Client: My target is a DUF1330 domain-containing protein from Streptomyces palmae: MADLPPGAHPRRDRGLRPPGPLRDHPPHHHAPDRRREDLTVMSAYVIAEAELTGDPRVVADYSAKLVSTIEPHGGRYLVRGAPWQVLEGESKAFTGVIEFPTPQAARRWYESPAYQEILPLRARNTRGTIMIFEGVSAP

My starting nanobody, numbered sequentially along its chain: EVKLVESGGGLVQPGGSLRLSCAASGSILRLQYMGWYRQTPGKQRDLVADINRNGKTRYGDSVKGRFTISRDNTKNTVYLQMNSLKPEDTAVYYCYGMNSEEEIYWGQGTQVTVSS

Structure prediction before any mutation:
Amino acid sequence: MADLPPGAHPRRDRGLRPPGPLRDHPPHHHAPDRRREDLTVMSAYVIAEAELTGDPRVVADYSAKLVSTIEPHGGRYLVRGAPWQVLEGESKAFTGVIEFPTPQAARRWYESPAYQEILPLRARNTRGTIMIFEGVSAP
Amino acid sequence: EVKLVESGGGLVQPGGSLRLSCAASGSILRLQYMGWYRQTPGKQRDLVADINRNGKTRYGDSVKGRFTISRDNTKNTVYLQMNSLKPEDTAVYYCYGMNSEEEIYWGQGTQVTVSS
């Protein structure tokens, strides 16, 4: 956060896991009452911040075209606008949060031909960040 | 209805000053950017200055140091103080606003003429 993490993973014993698996109670054989075999794929969130550096008309054109590029990949806006209030620090003028079913879906959207076609409209006229986050487990 | 209304344009001698105002009214609640573009006949509109809701400004190169933009968020109003005016500043000045969904609104324009 403050400075930077090394790129990869922290070191750790790769082959070592917590102390062994089970004691002597193997309830993992798909007990019908508590099967948690649902794939716990967490939703993903594309979080973006931006400020104008170029022509607002071009950015408006991008925004008008954006929603149609995200829907085919299962995305939907949760936040579009600016901070309601900045409590600490400094923010950019526009913020957005787009929810996708998986991080892979978000990545496919970003790399899709439809989005890549409009990406220059934003990238050449704003400065900011776009990041994919994996959500936490649903309650 | 959303409406941007400019005022303060007019005729001034070279070296003089003018102050433009632009007030947003209607159902616009929050404009993230407000500012001005200007247009001379036969040319494209060029950025003069704009300011975001947090006070961060942008200026066109030809006006830096001579023009100052400011805004009053409680009145949804933006101001442009234009000093050391030159004949090259003669143009129609268009107020613009951009809301948090990146939709643009334009005023009808006000003429600024810098001439002896």

Where is the site?

Consultant: It spans the target's helix from P56 to S63, strand residues E51, L52, A93 and F94, and nearby loops including R80 to W84. Every structure and binding outcome here is computed, not measured.

Client: What does K56R do in the nanobody's CDR2?

Consultant: Computed binding is essentially unchanged. Arginine keeps lysine's salt bridge to target E51, so either positive side chain seems to serve. K56 stays.

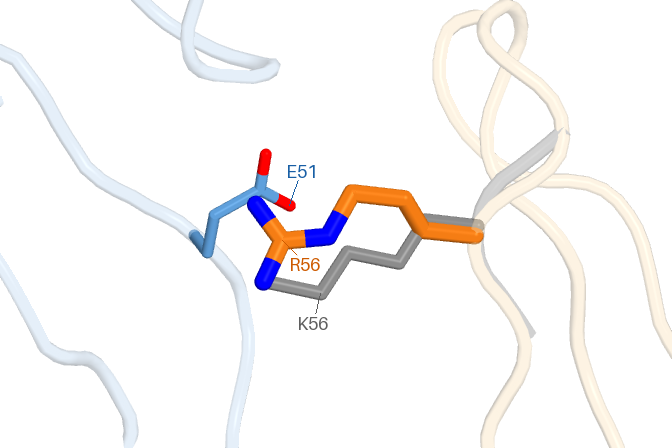
K56R beside target E51, with the old side chain gray, the new one orange and target residues blue. Only one of the repeated predictions is pictured each time, with dashes for its possible hydrogen bonds; the description keeps to bonds found in a majority of the models.

Client: And Y33A/N54L/E101M/E102R?

Consultant: The modelled interaction gets weaker. In CDR1, Y33 lies against target L52, A93 and F94 and hydrogen-bonds to L52's backbone; alanine does neither. That loss plausibly outweighs L54 settling against target S91 and M101 against target R80.

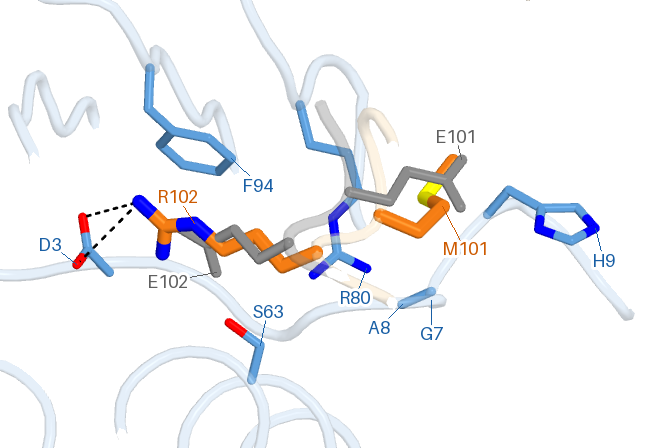
E102R and E101M near target S63, R80 and F94.

Client: What about R30Y/Y33R/Y96S/E102R?

Consultant: This mutant is far inferior by the score, with no reliable placement on the target. It replaces R30, which bonds to target W84's backbone, and the rings of Y33 and Y96, the latter resting on target P56. No single swap can be blamed.

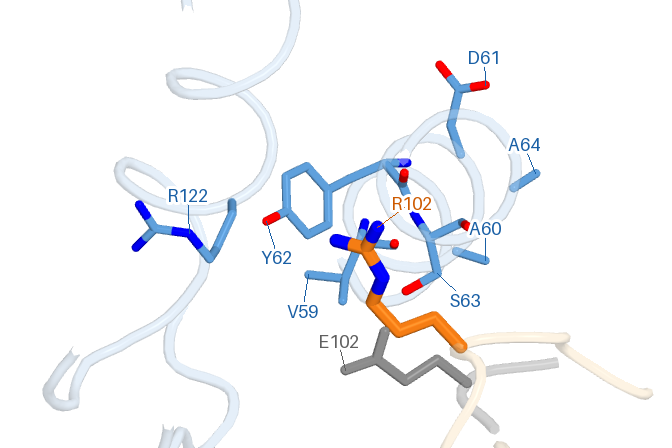
E102R laid onto the earlier pose, near target V59, Y62 and S63.

Client: How does Y33F/N54T fare?

Consultant: It is predicted to impair binding. Phenylalanine keeps the ring contacts but lacks the hydroxyl that bonds to target L52, while T54 only grazes the target. The hydroxyl probably matters, though it isn't isolated here.

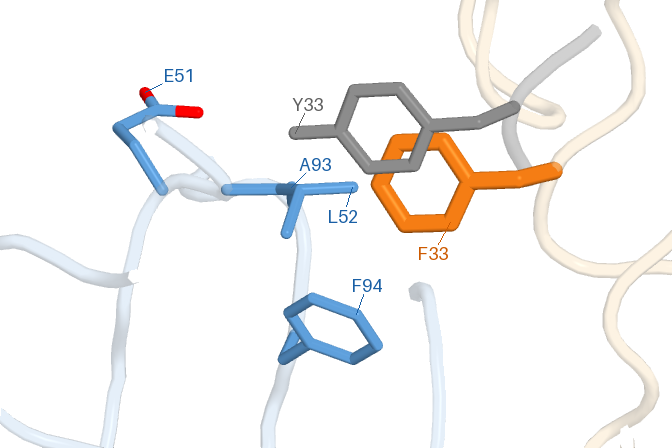
Y33F among target E51, L52, A93 and F94.

Client: Y33K/Y96K/S100F/E101Y?

Consultant: Computed binding drops sharply, and the docking becomes uncertain. Lysines may suit the nonpolar surfaces at target F94 and P56 poorly, and F100 may crowd target G81, where serine sits.

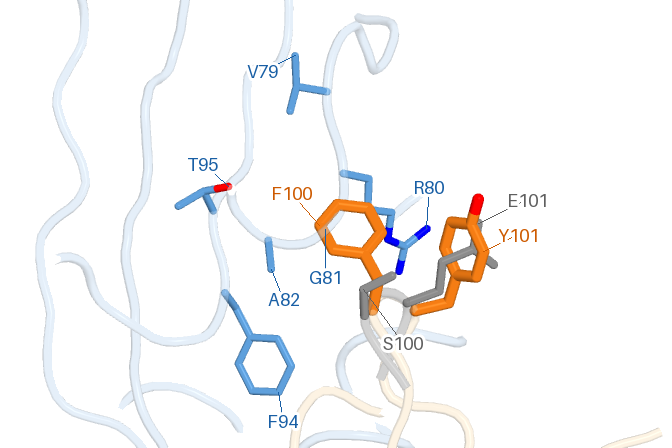
S100F and E101Y laid onto the earlier pose, near target R80, G81 and A82.

Client: What happens with R58T alone?

Consultant: The modelled interaction gets much weaker. In CDR2, R58 hydrogen-bonds to the backbone of target T53 and G54. Threonine still touches target L52 but loses those bonds, the nanobody shifts, and Y33's bond to L52 goes too. Arginine's reach appears to anchor the pose.

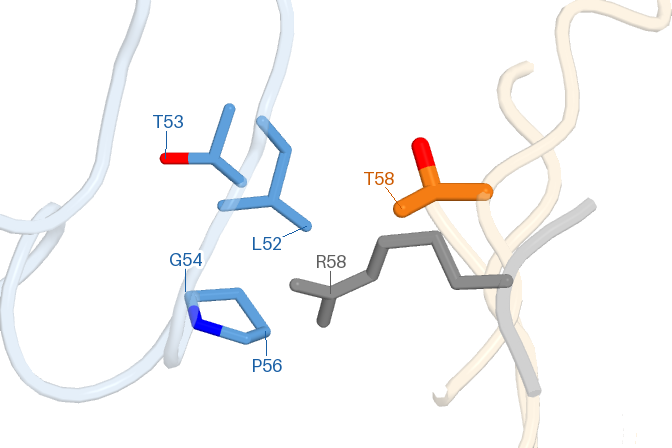
R58T beside target L52, T53 and G54.

Client: And R30K/Y33V/N54F/R58Q?

Consultant: Computed binding falls steeply, leaving no trustworthy pose. The nanobody's R30, Y33 and R58 all bond to target backbone, so replacing them together may remove too much anchoring.

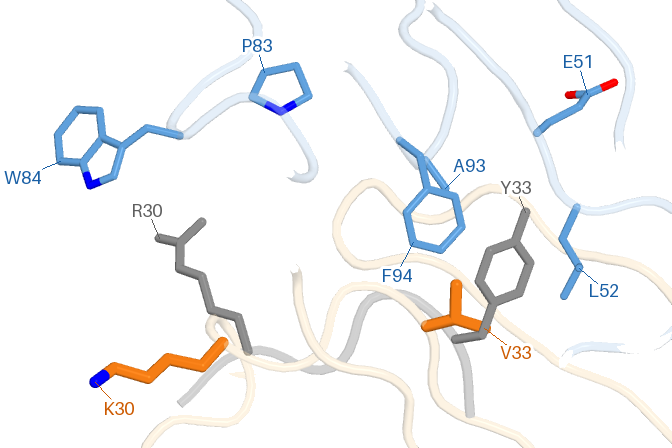
Y33V and R30K with target L52, W84, A93 and F94.

Client: What about Y33K/S100T?

Consultant: It is predicted to impair binding severely, and no convincing complex emerges. Threonine is a modest change beside target G81, so I suspect the loss of Y33's ring and hydroxyl more.

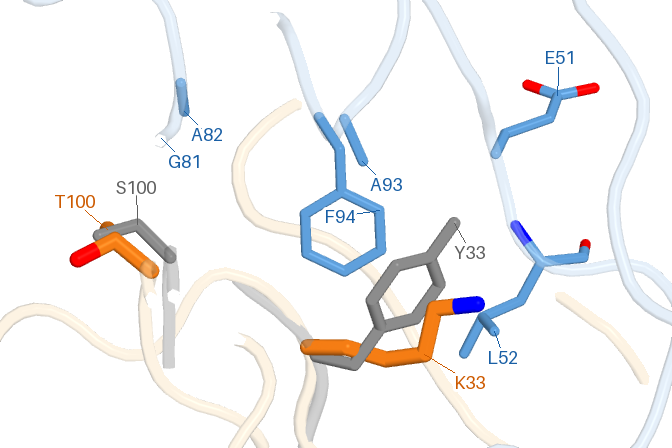
Y33K and S100T laid onto the earlier pose, near target L52, G81 and F94.

Client: What does E102S do in CDR3?

Consultant: Computed binding holds about level. Serine keeps glutamate's hydrogen bond to target S63 but gives up contact with target V59 and F94. The negative charge seems dispensable. The starting nanobody remains the best design so far.

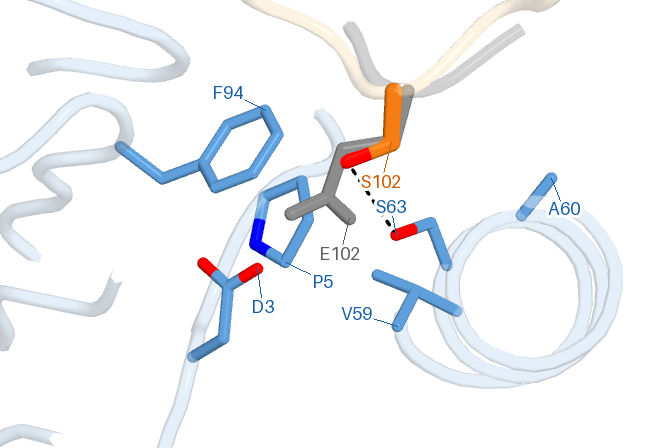
E102S near target V59, S63 and F94.

Client: And E101I/E102M?

Consultant: The modelled interaction gets much stronger, and both swaps carry forward. Where E101 only brushed the target, I101 rests against target R80 and bonds through its backbone to target S63. M102 covers target V59, S63 and F94 as glutamate did, but without a charge, which probably suits that largely greasy patch. The credit is shared.

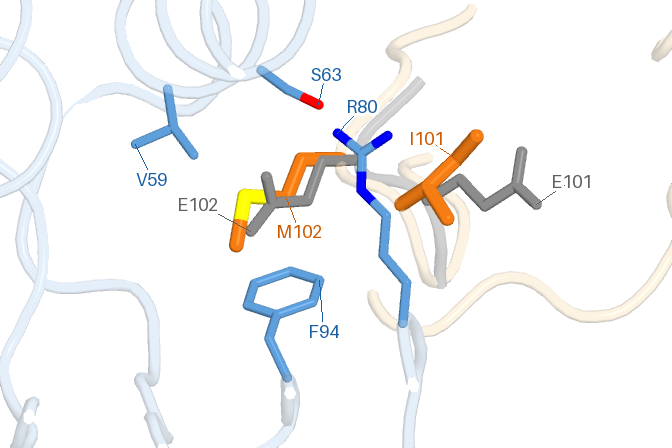
E102M and E101I against target V59, S63, R80 and F94.

Client: What does N54K do on that background?

Consultant: It is predicted to improve binding. Asparagine hardly reaches target S91, whereas the longer lysine hydrogen-bonds to its backbone, with target E90 offering an opposite charge nearby. K54 joins the best design so far.

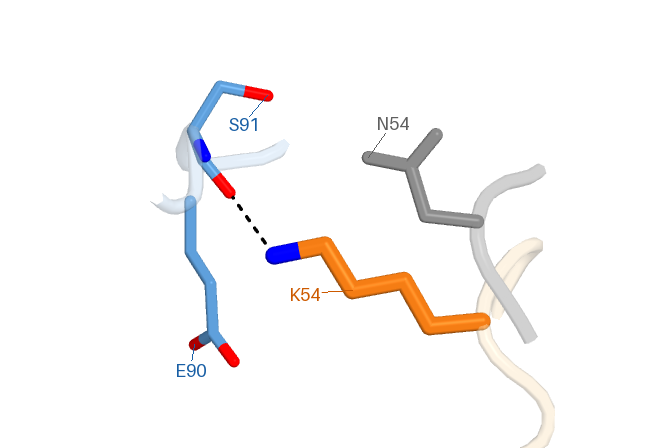
N54K beside target E90 and S91.

Client: How about L31I/N52S/M98L/I104L?

Consultant: Computed binding goes up, so all four are kept. In CDR3, L98 holds methionine's contacts with target P56, V59 and F94 and trades target A60 for L52. L104 covers target P56, R57 and A60 as isoleucine did. Nanobody positions 31 and 52 have no lasting target contact. A snugger fit at 98 is plausible but unproven.

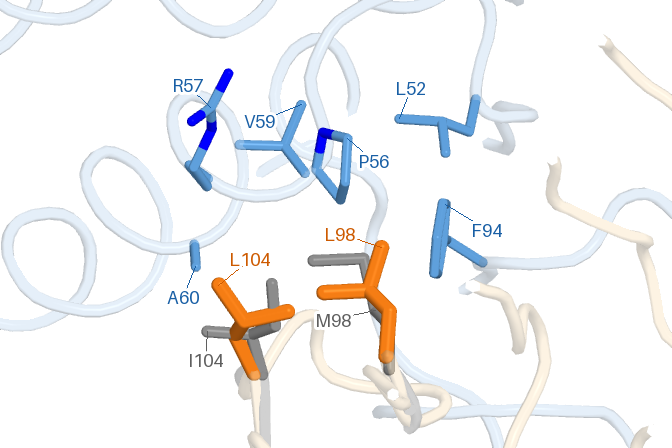
M98L and I104L against target L52, P56, R57, V59, A60 and F94.

Client: Q32M/N99W/I101H/M102Y?

Consultant: By the score, it is far inferior to the best design so far. M32 loses glutamine's bond to target A93's backbone, H101 loses the bond to target S63, and Y102 no longer touches target V59. W99 finds no stable partner. The rings may fit this surface poorly.

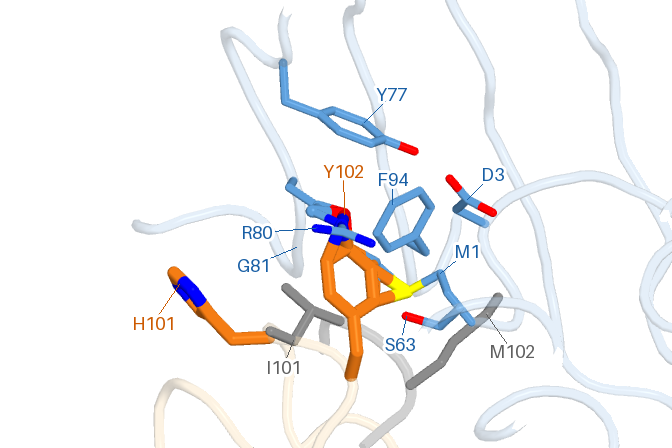
M102Y and I101H near target S63, R80 and F94.

Client: And L98I/S100E?

Consultant: The modelled interaction barely changes, and neither swap is kept. Of leucine's partners, I98 retains only target P56, while E100 adds a bond to target A82's backbone. The loss and gain may cancel.

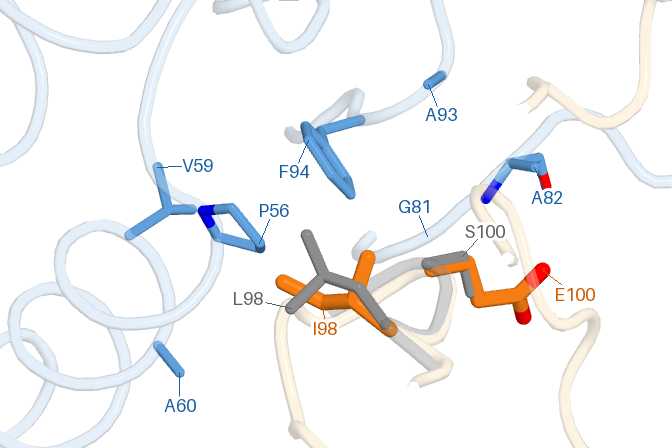
S100E and L98I near target P56, G81, A82 and F94.

Client: What about Y33V/S100I/I101L/L104Y?

Consultant: Computed binding goes down a long way, without a dependable pose. Valine cannot supply Y33's ring or hydroxyl, and the CDR3 swaps may disturb the fit at target G81, R80 and P56.

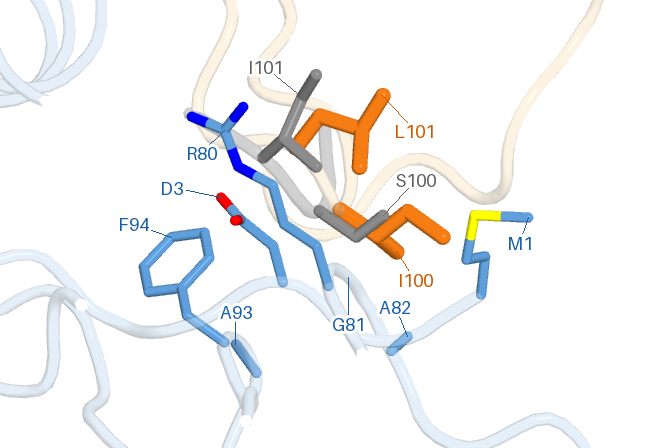
I101L and S100I laid onto the earlier pose, near target R80, G81 and A82.

Client: Y33R/D50T?

Consultant: This mutant is predicted to impair binding greatly. R33 still touches target L52 but loses tyrosine's bond there and its contacts with target A93 and F94. Q32's bond to target A93 also disappears. D50 had little contact to lose, so Y33R is the likelier cause.

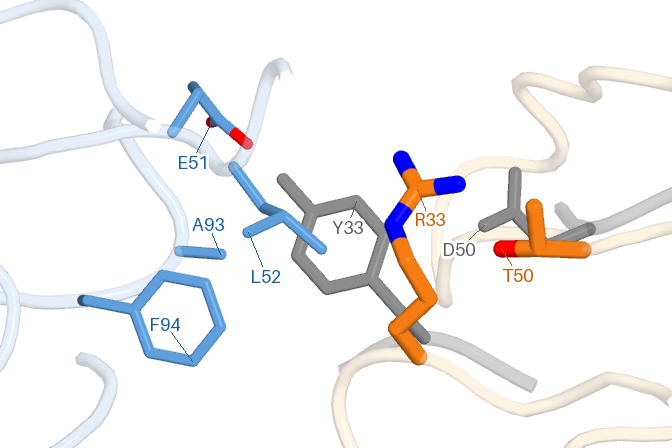
Y33R and D50T near target E51, L52, A93 and F94.

Client: And L29F/Y33F/R58K/S100K?

Consultant: The modelled interaction weakens substantially. F33 keeps its ring contacts without the bond to target L52, K58 bonds to target G54 but no longer T53, and K100 loses touch with target A82. Position 29 stays clear of the target. The missing backbone bonds are my main suspects.

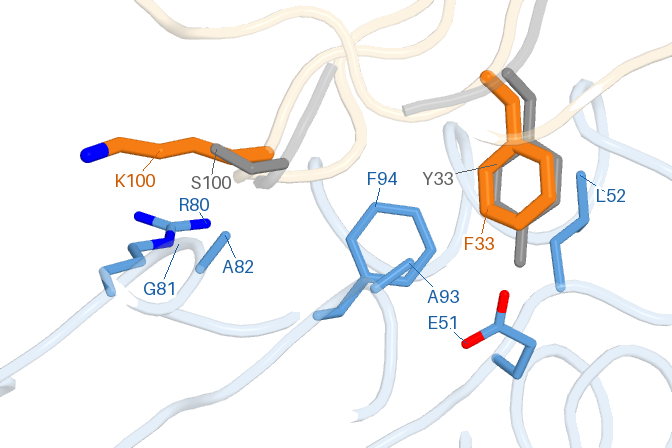
Y33F and S100K near target L52, G81, A82 and F94.

Client: Which design is best overall?

Consultant: The one carrying L31I/N52S/N54K/M98L/E101I/E102M/I104L. It is predicted to bind far better than the start, with a confidently modelled interface: EVKLVESGGGLVQPGGSLRLSCAASGSILRIQYMGWYRQTPGKQRDLVADISRKGKTRYGDSVKGRFTISRDNTKNTVYLQMNSLKPEDTAVYYCYGLNSIMELYWGQGTQVTVSS

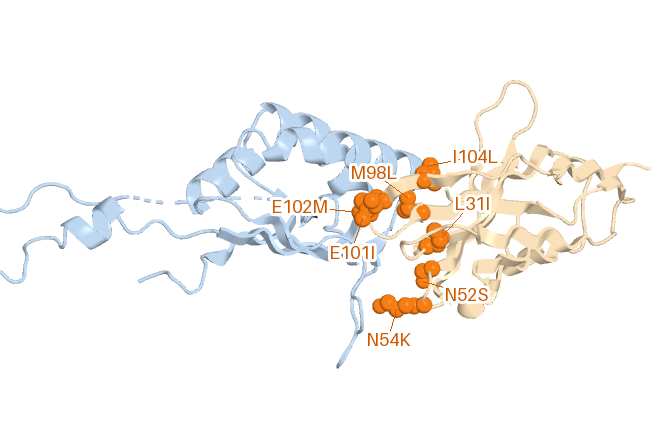
The final complex, target pale blue and nanobody pale orange, with side chains that differ from the start as orange spheres.

Client: So what does this target want from a binder?

Consultant: The predictions favor polar anchors around a hydrophobic CDR3. Keep the nanobody's Y33, with its ring on target L52, A93 and F94 and its hydroxyl on L52's backbone, and R58, reaching the backbone of target T53 and G54. Q32 adds a bond to target A93, and K54 both bonds to target S91 and forms a salt bridge with target E90.

In CDR3, they favor aliphatic side chains: L98, M102 and L104 over the target's helix and F94, and I101 against target R80. The nanobody's Y37, Y96 and W106 border target P56 and R57.

Avoid shortening R58, and be wary of new rings at nanobody positions 99 to 102 or of replacing Y33. Every mutant lacking that tyrosine is predicted to bind worse, although each carries other swaps too.